User: The target is a VOC family protein from Pseudomonas.

Target sequence: MIGYVMLGVDDLSKAREFYDPLLAKLGAIPGDWSSERSTFYVSQPGKPMFAITKPYDGEPASAGNGTMVALPCASPALVDDIYAWVLANGASDEGAPGERGGEGSGFYGCYFRDALGNKLCVFNYAA

Starting nanobody: QVQLQESGGGLVQPGGSLRLSCIASGRTSSITIMGWFRQVPGKERTFVSGINWSTGTIYYVNSVKGRFTISRDRAKNTVYLQMNSLKPEDTAVYYCAAFSAASRKSYWGQGTQVTVSS

Structure prediction before any mutation:
Amino acid sequence: MIGYVMLGVDDLSKAREFYDPLLAKLGAIPGDWSSERSTFYVSQPGKPMFAITKPYDGEPASAGNGTMVALPCASPALVDDIYAWVLANGASDEGAPGERGGEGSGFYGCYFRDALGNKLCVFNYAA
Amino acid sequence: QVQLQESGGGLVQPGGSLRLSCIASGRTSSITIMGWFRQVPGKERTFVSGINWSTGTIYYVNSVKGRFTISRDRAKNTVYLQMNSLKPEDTAVYYCAAFSAASRKSYWGQGTQVTVSS
């Protein structure tokens, strides 16, 4: 259903210092839709893309209150490593790794905000 | 279950050093990462440093790089934080933390006070 999600950033090259390694840990690299204004991270053909962009109107970017992007992750152990990595690399903490949705839900995730305040979740789901 | 016990906090002058220790007990084979957070009264707990227990990968926040060193003794299930060149801004309660992918839980110690003042 989702084609891509786009988050605003003020300095694309500085934001890529955070997002390139993060998305690489999730199996995604910058793809053909990328430009001087935007980076689109691609995992597989036909899967949704994650993008960061300078705002189209040229104004400073801001985080959308109540917005969060959740990114799937290959294993619970990788969720733990990503949590430690993002906090060491400028993110602010919004929730340590843990099960969510009750015991046996299968959802294991962590939460953080990037330097602009955009909220993200990285999670593993055991079907 | 994992239980964590910190030690090594205290009062020290600016420029001084302290070494924190954290001993893990219980189901310690399930630990993915051990590390340190700190909390100033009235503020949220913040990450300081961590180490992946199996790979040895080390993480530091920028404000402590070059001054703090995390290390481990796998035989004793102990993580250490060597804190050098301490500043008044490092004054906080330091918490040991362990994250466990296998148990799907995070564990926290009781905290140890570090005070840096002249």

Expert: All structures and outcomes discussed here are computed predictions, not laboratory measurements.

User: The first trial swaps the binder's N to Y at position 52 and Y to H at 59, both in CDR2, and R to N at 104 in CDR3. What happens?

Expert: Binder N52 and Y59 hydrogen-bond to target D81, and Y59 lies against target A84 and W85. Binder R104 forms a salt bridge with the target's E99, bonds to its G106 backbone and touches its Y108. The combination is predicted to be very harmful. No reliable pose emerges. Disrupted bonds to the acidic residues may be responsible, but no single swap can be blamed.

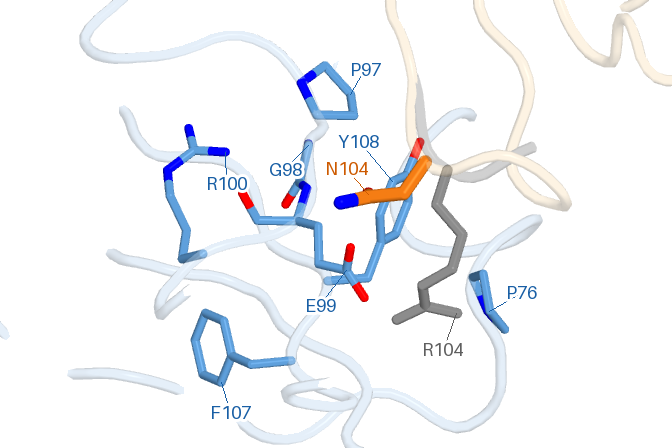
R (gray) to N (orange) at binder position 104, overlaid on the earlier pose, with target E99 and Y108 in blue. The close-ups each come from a single predicted structure, whose polar contacts are dashed; a bond that most other predictions lack is treated as absent in the text.

User: What about I to V at position 33, in CDR1?

Expert: The isoleucine rests against target D80 and D81. Valine underperforms badly in silico, leaving the binder's placement uncertain. It is one carbon shorter, which may loosen the packing in this design.

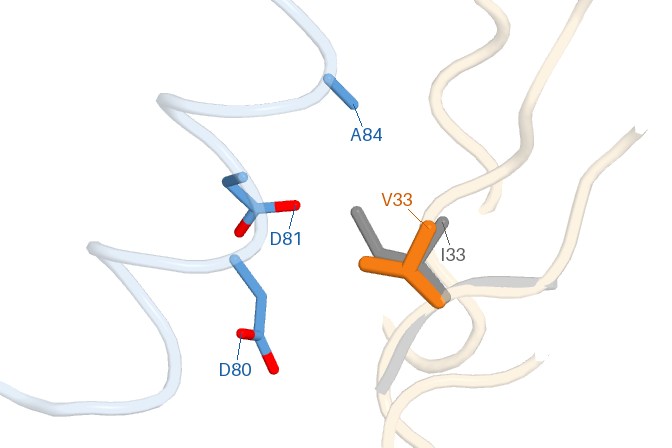
I to V at position 33, overlaid on the earlier pose near target D80, D81 and A84.

User: And T to K next door, at position 32?

Expert: The threonine touches target A77 and D80 and hydrogen-bonds to the latter. Lysine is predicted to be strongly harmful, with no dependable pose. Its charge complements aspartate, but it is probably too long to reproduce that close bond.

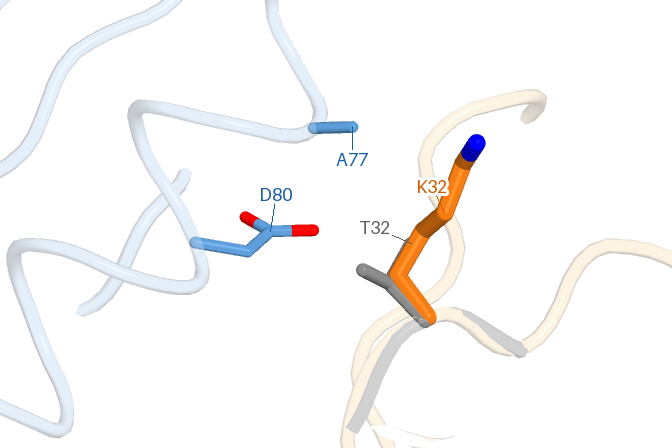
T to K at position 32, overlaid on the earlier pose beside target A77 and D80.

User: Suppose we combine Y to W at position 59 with two CDR3 swaps, F to W at 99 and A to N at 101?

Expert: Binder Y59 bonds to target D81, while binder F99 meets target D80, Y83 and P97. The alanine touches target P76 and A77, and its backbone bonds to target D80. In silico, this trio underperforms severely. No convincing complex forms, perhaps because three larger side chains crowd the interface.

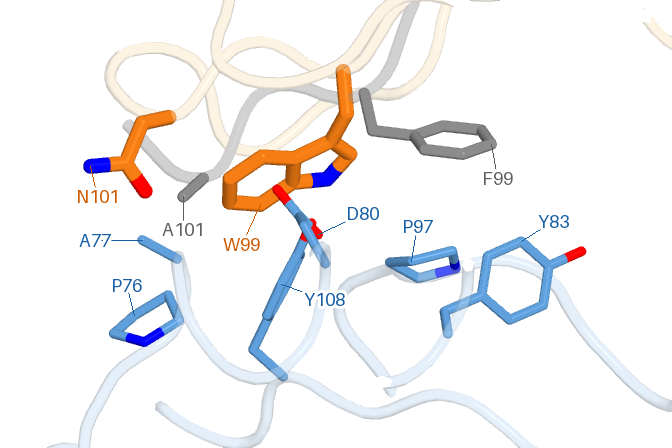
F to W at position 99 and A to N at 101, overlaid on the earlier pose near target P76, D80 and Y83.

User: How do W to F at position 53, I to L at 58 and A to S at 101 fare?

Expert: The first two, in CDR2, make no lasting target contact, and the alanine sits against target P76 and A77. The set is predicted to be helpful and becomes the working design. Serine keeps those contacts and the backbone bond, while binder F53 and L58 still have no steady partner. Binder I33 gains target A84, and binder Y59 gains target A88. The fit may be snugger, though the credit cannot be divided among the swaps.

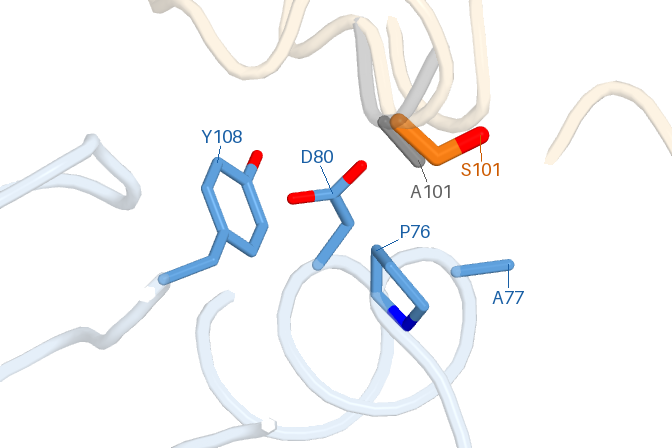
A to S at position 101, with target P76, A77, D80 and Y108.

User: What of T to R at position 32, Y to L at 59 and S to Y at 100?

Expert: The threonine bonds to target D80 and the tyrosine to target D81, while the CDR3 serine only grazes target D80 and Y108. Together the swaps are predicted to be very harmful. The binder finds no clear position, plausibly because two hydrogen bonds are disturbed while bulk is added.

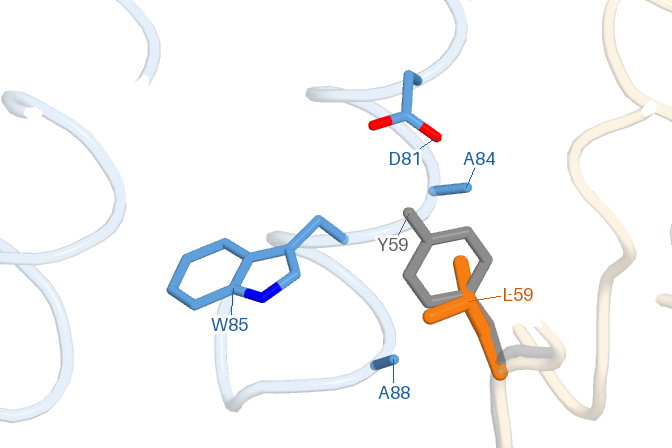
Y to L at position 59, overlaid on the earlier pose near target D81, A84 and W85.

User: Does K to M at position 105, in CDR3, matter?

Expert: The lysine only brushes target P97 and Y108. Methionine underperforms by a wide margin in silico. It makes no lasting contact, and the binder shifts, so that its T32 loses packing against target A77 and D80, and its I33 against target A84. Positive charge may help near this acidic surface, but the local contacts do not explain the drop.

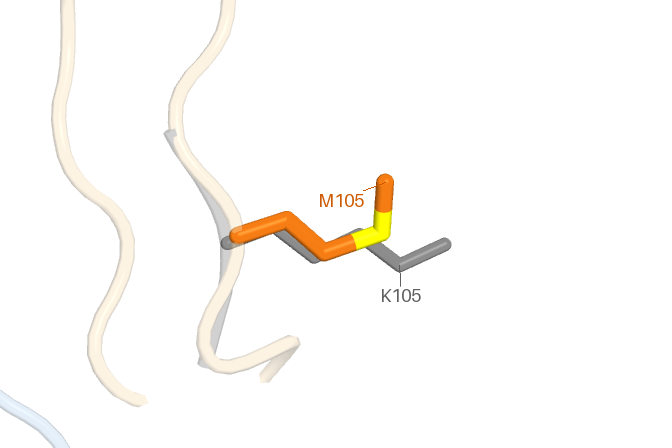
K to M at position 105, with the old binder overlaid on the new pose.

User: What does Y to K at position 59 do?

Expert: The tyrosine bonds to target D81 and covers target A84, W85 and A88. This swap is predicted to be highly harmful, and no trustworthy pose results. Lysine could pair with aspartate, but probably cannot replace a rigid ring lying along a helix.

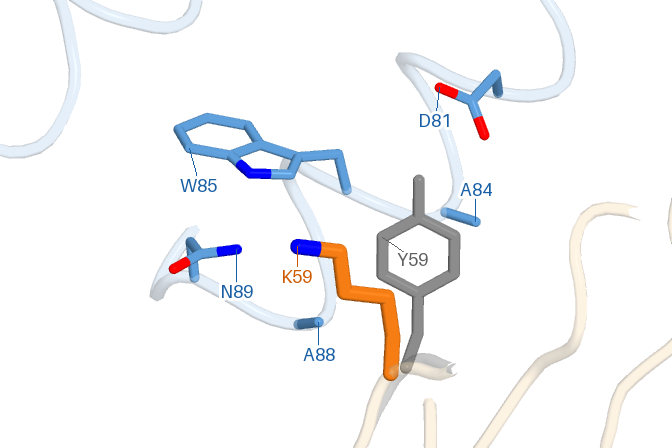
Y to K at position 59, overlaid on the earlier pose near target D81, W85 and A88.

User: And F to Y at position 99, S to T at 101 and R to S at 104?

Expert: On the target, the phenylalanine touches D80, Y83 and P97, the serine P76, A77 and D80, and the arginine E99, G106 and Y108. The variant greatly underperforms in silico and has no settled pose. Losing the salt bridge is one plausible cause, though the other swaps may contribute.

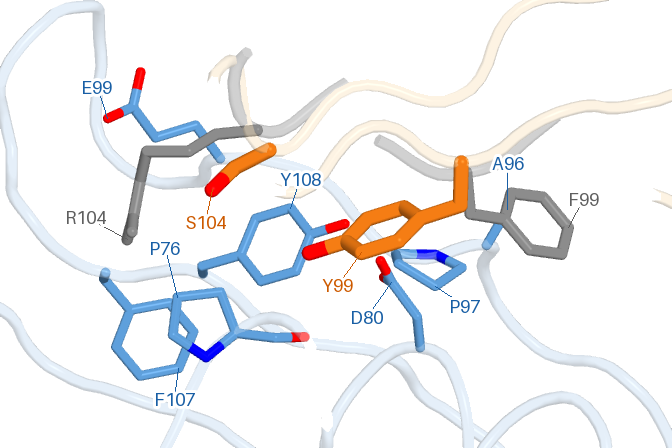
F to Y at position 99 and R to S at 104, overlaid on the earlier pose near target D80, P97 and E99.

User: How about F to L at position 99 alone?

Expert: The ring sits among target D80, Y83 and P97. Leucine outperforms it in silico and joins the working design. It keeps all three contacts, while binder S101 gains target Y108 and binder S106 loses its bond to the target's P97 backbone. A smaller, more flexible hydrophobic group may settle here more easily.

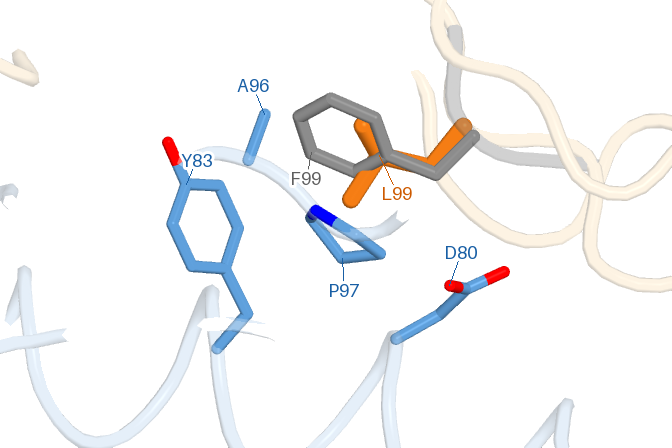
F to L at position 99, with target D80, Y83 and P97.

User: What follows from S to K at position 106, in CDR3?

Expert: The serine now only skims target A96 and P97. Lysine is predicted to be very harmful. It restores the bond to the target's P97 backbone, but target D80 loses its packing with binder T32 and its bond to binder S101. Framework F37 also loses target L87. One gained bond apparently cannot offset these losses.

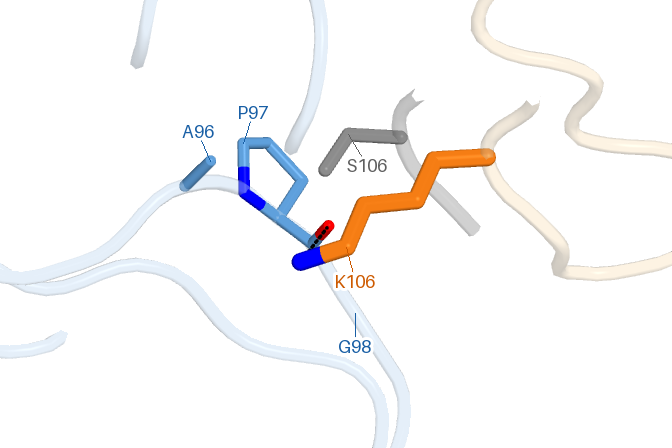
S to K at position 106, with target A96, P97 and G98.

User: How does I to V at position 33 fare in this working design?

Expert: Here the isoleucine leans only on target D80. The swap is predicted to be harmless but brings no gain, so isoleucine stays. Valine keeps that contact, which may be enough in this setting, although binder S101 loses target Y108.

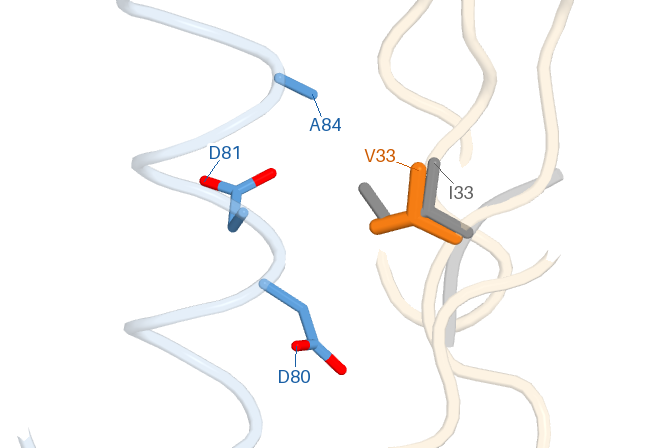
I to V at position 33, with target D80, D81 and A84.

User: And Y to W at position 59 by itself?

Expert: The tyrosine spans target A84, W85 and A88 while bonding to target D81. Tryptophan underperforms heavily in silico, with no reliable placement. Being aromatic seems insufficient, as this ring is bulkier and lacks the hydroxyl.

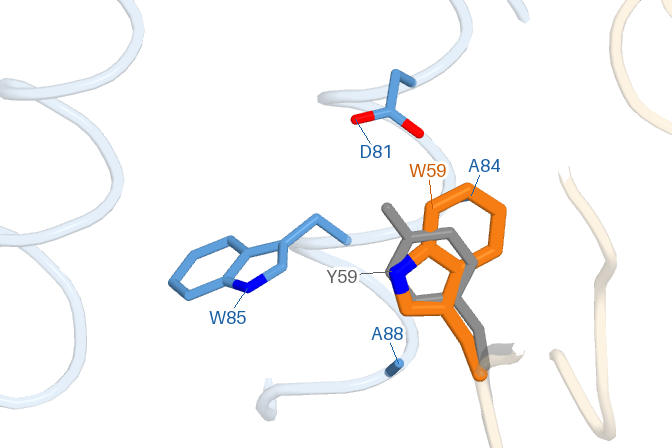
Y to W at position 59, overlaid on the earlier pose near target D81, A84 and W85.

User: What about only Y to L at position 59?

Expert: The tyrosine has the same three packing partners and its bond to target D81. Leucine is predicted to be strongly harmful. It still touches target A84, W85 and A88, but the hydrogen bond is gone, suggesting that the hydroxyl matters along with the packing.

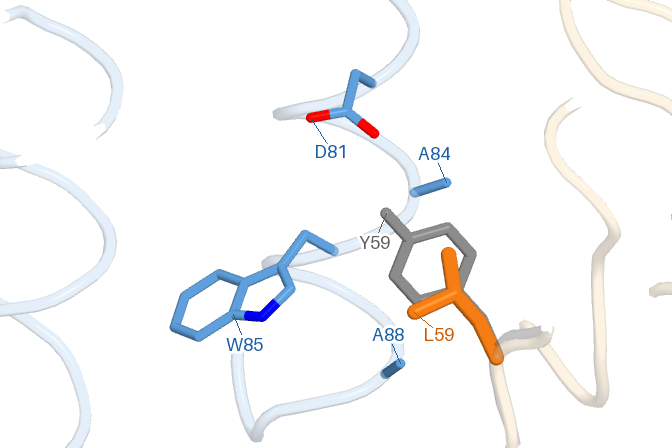
Y to L at position 59, with target D81, A84, W85 and A88.

User: Suppose we swap L to S at position 99, S to K at 100 and S to A at 101?

Expert: The leucine contacts target D80, Y83 and P97. Binder S100 grazes target D80 and Y108, and binder S101 meets both, plus target P76 and A77. In silico, the result underperforms sharply. Its pose is unresolved, possibly because serine leaves the leucine's space unfilled, though that swap is not tested alone.

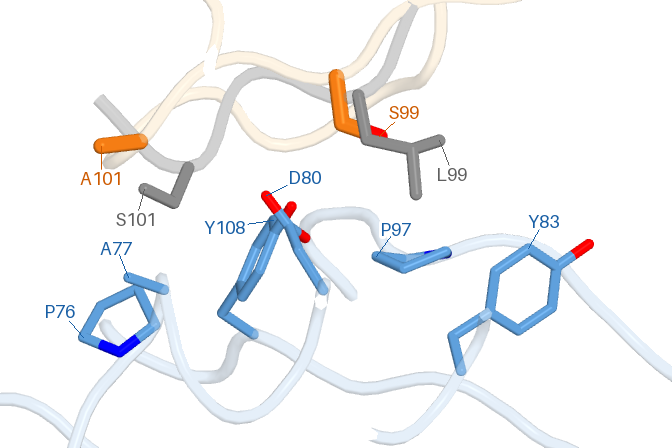
L to S at position 99 and S to A at 101, overlaid on the earlier pose near target P76, D80 and Y83.

User: What does K to R at position 105 do?

Expert: The lysine has only glancing contact with target P97 and Y108. Arginine is predicted to be helpful and enters the working design. It touches the same pair just as lightly. Unlike methionine it keeps the positive charge, but the contacts do not explain its advantage over lysine.

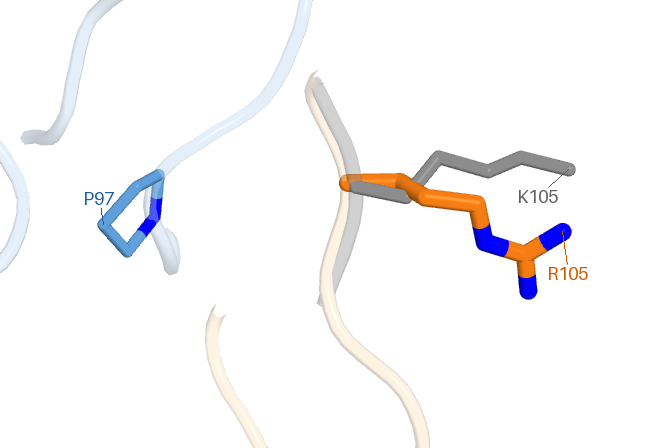
K to R at position 105, with target P97.

User: With that arginine in place, what about I to V at position 33?

Expert: The isoleucine now touches target D80 and A84. Valine performs about equally in silico and is not carried forward. It keeps only target D80, while binder S101 trades target Y108 for A77. The rest of the interface may now compensate for the shorter side chain.

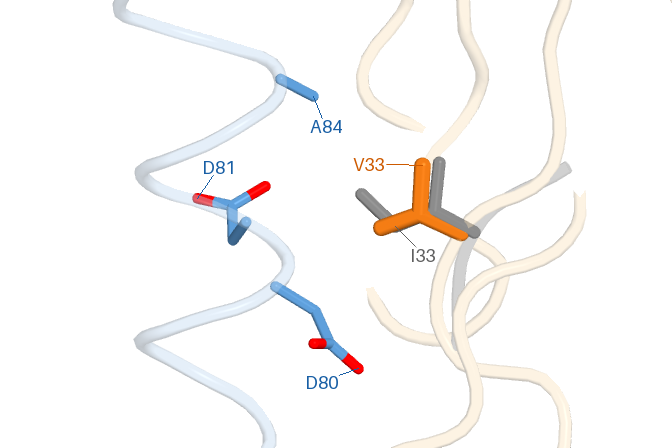
I to V at position 33, beside target D80, D81 and A84.

User: Which design is best overall, and what does this target want?

Expert: The best design carries W to F at position 53, I to L at 58, F to L at 99, A to S at 101 and K to R at 105. It far outperforms the start in silico, with a confidently modelled interface.

Its sequence: QVQLQESGGGLVQPGGSLRLSCIASGRTSSITIMGWFRQVPGKERTFVSGINFSTGTLYYVNSVKGRFTISRDRAKNTVYLQMNSLKPEDTAVYYCAALSSASRRSYWGQGTQVTVSS

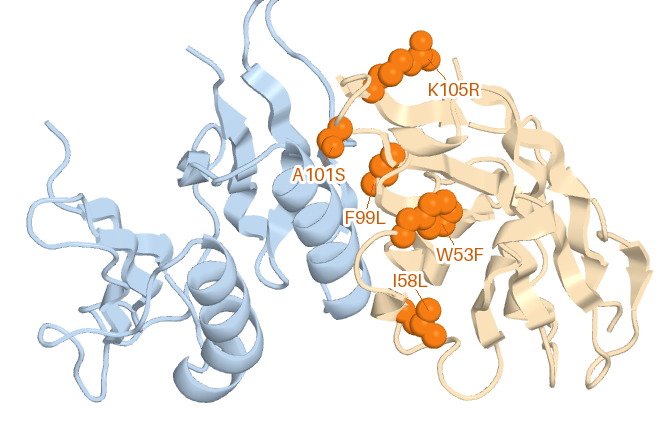
The final complex, with the target pale blue, the binder pale orange and the changed side chains as orange spheres.

The predictions favor hydrogen bonds to two aspartates on a target helix: D80 from binder T32 and the S101 backbone, and D81 from binder N52 and Y59. Position 59 appears to need tyrosine's ring and hydroxyl together, since lysine, tryptophan and leucine each fare far worse.

Hydrophobic packing surrounds these bonds. Framework F37 and F47 cover target Y83, L87 and A88, leucine is preferred to phenylalanine at binder position 99, and isoleucine is safer at 33, where valine is tolerated only in later designs. Binder R104 supplies the salt bridge to target E99, and arginine is also favored at 105.

The predictions argue against lysine at binder position 32 or 106, methionine at 105, and gaining a peripheral bond at the expense of the contacts around target D80.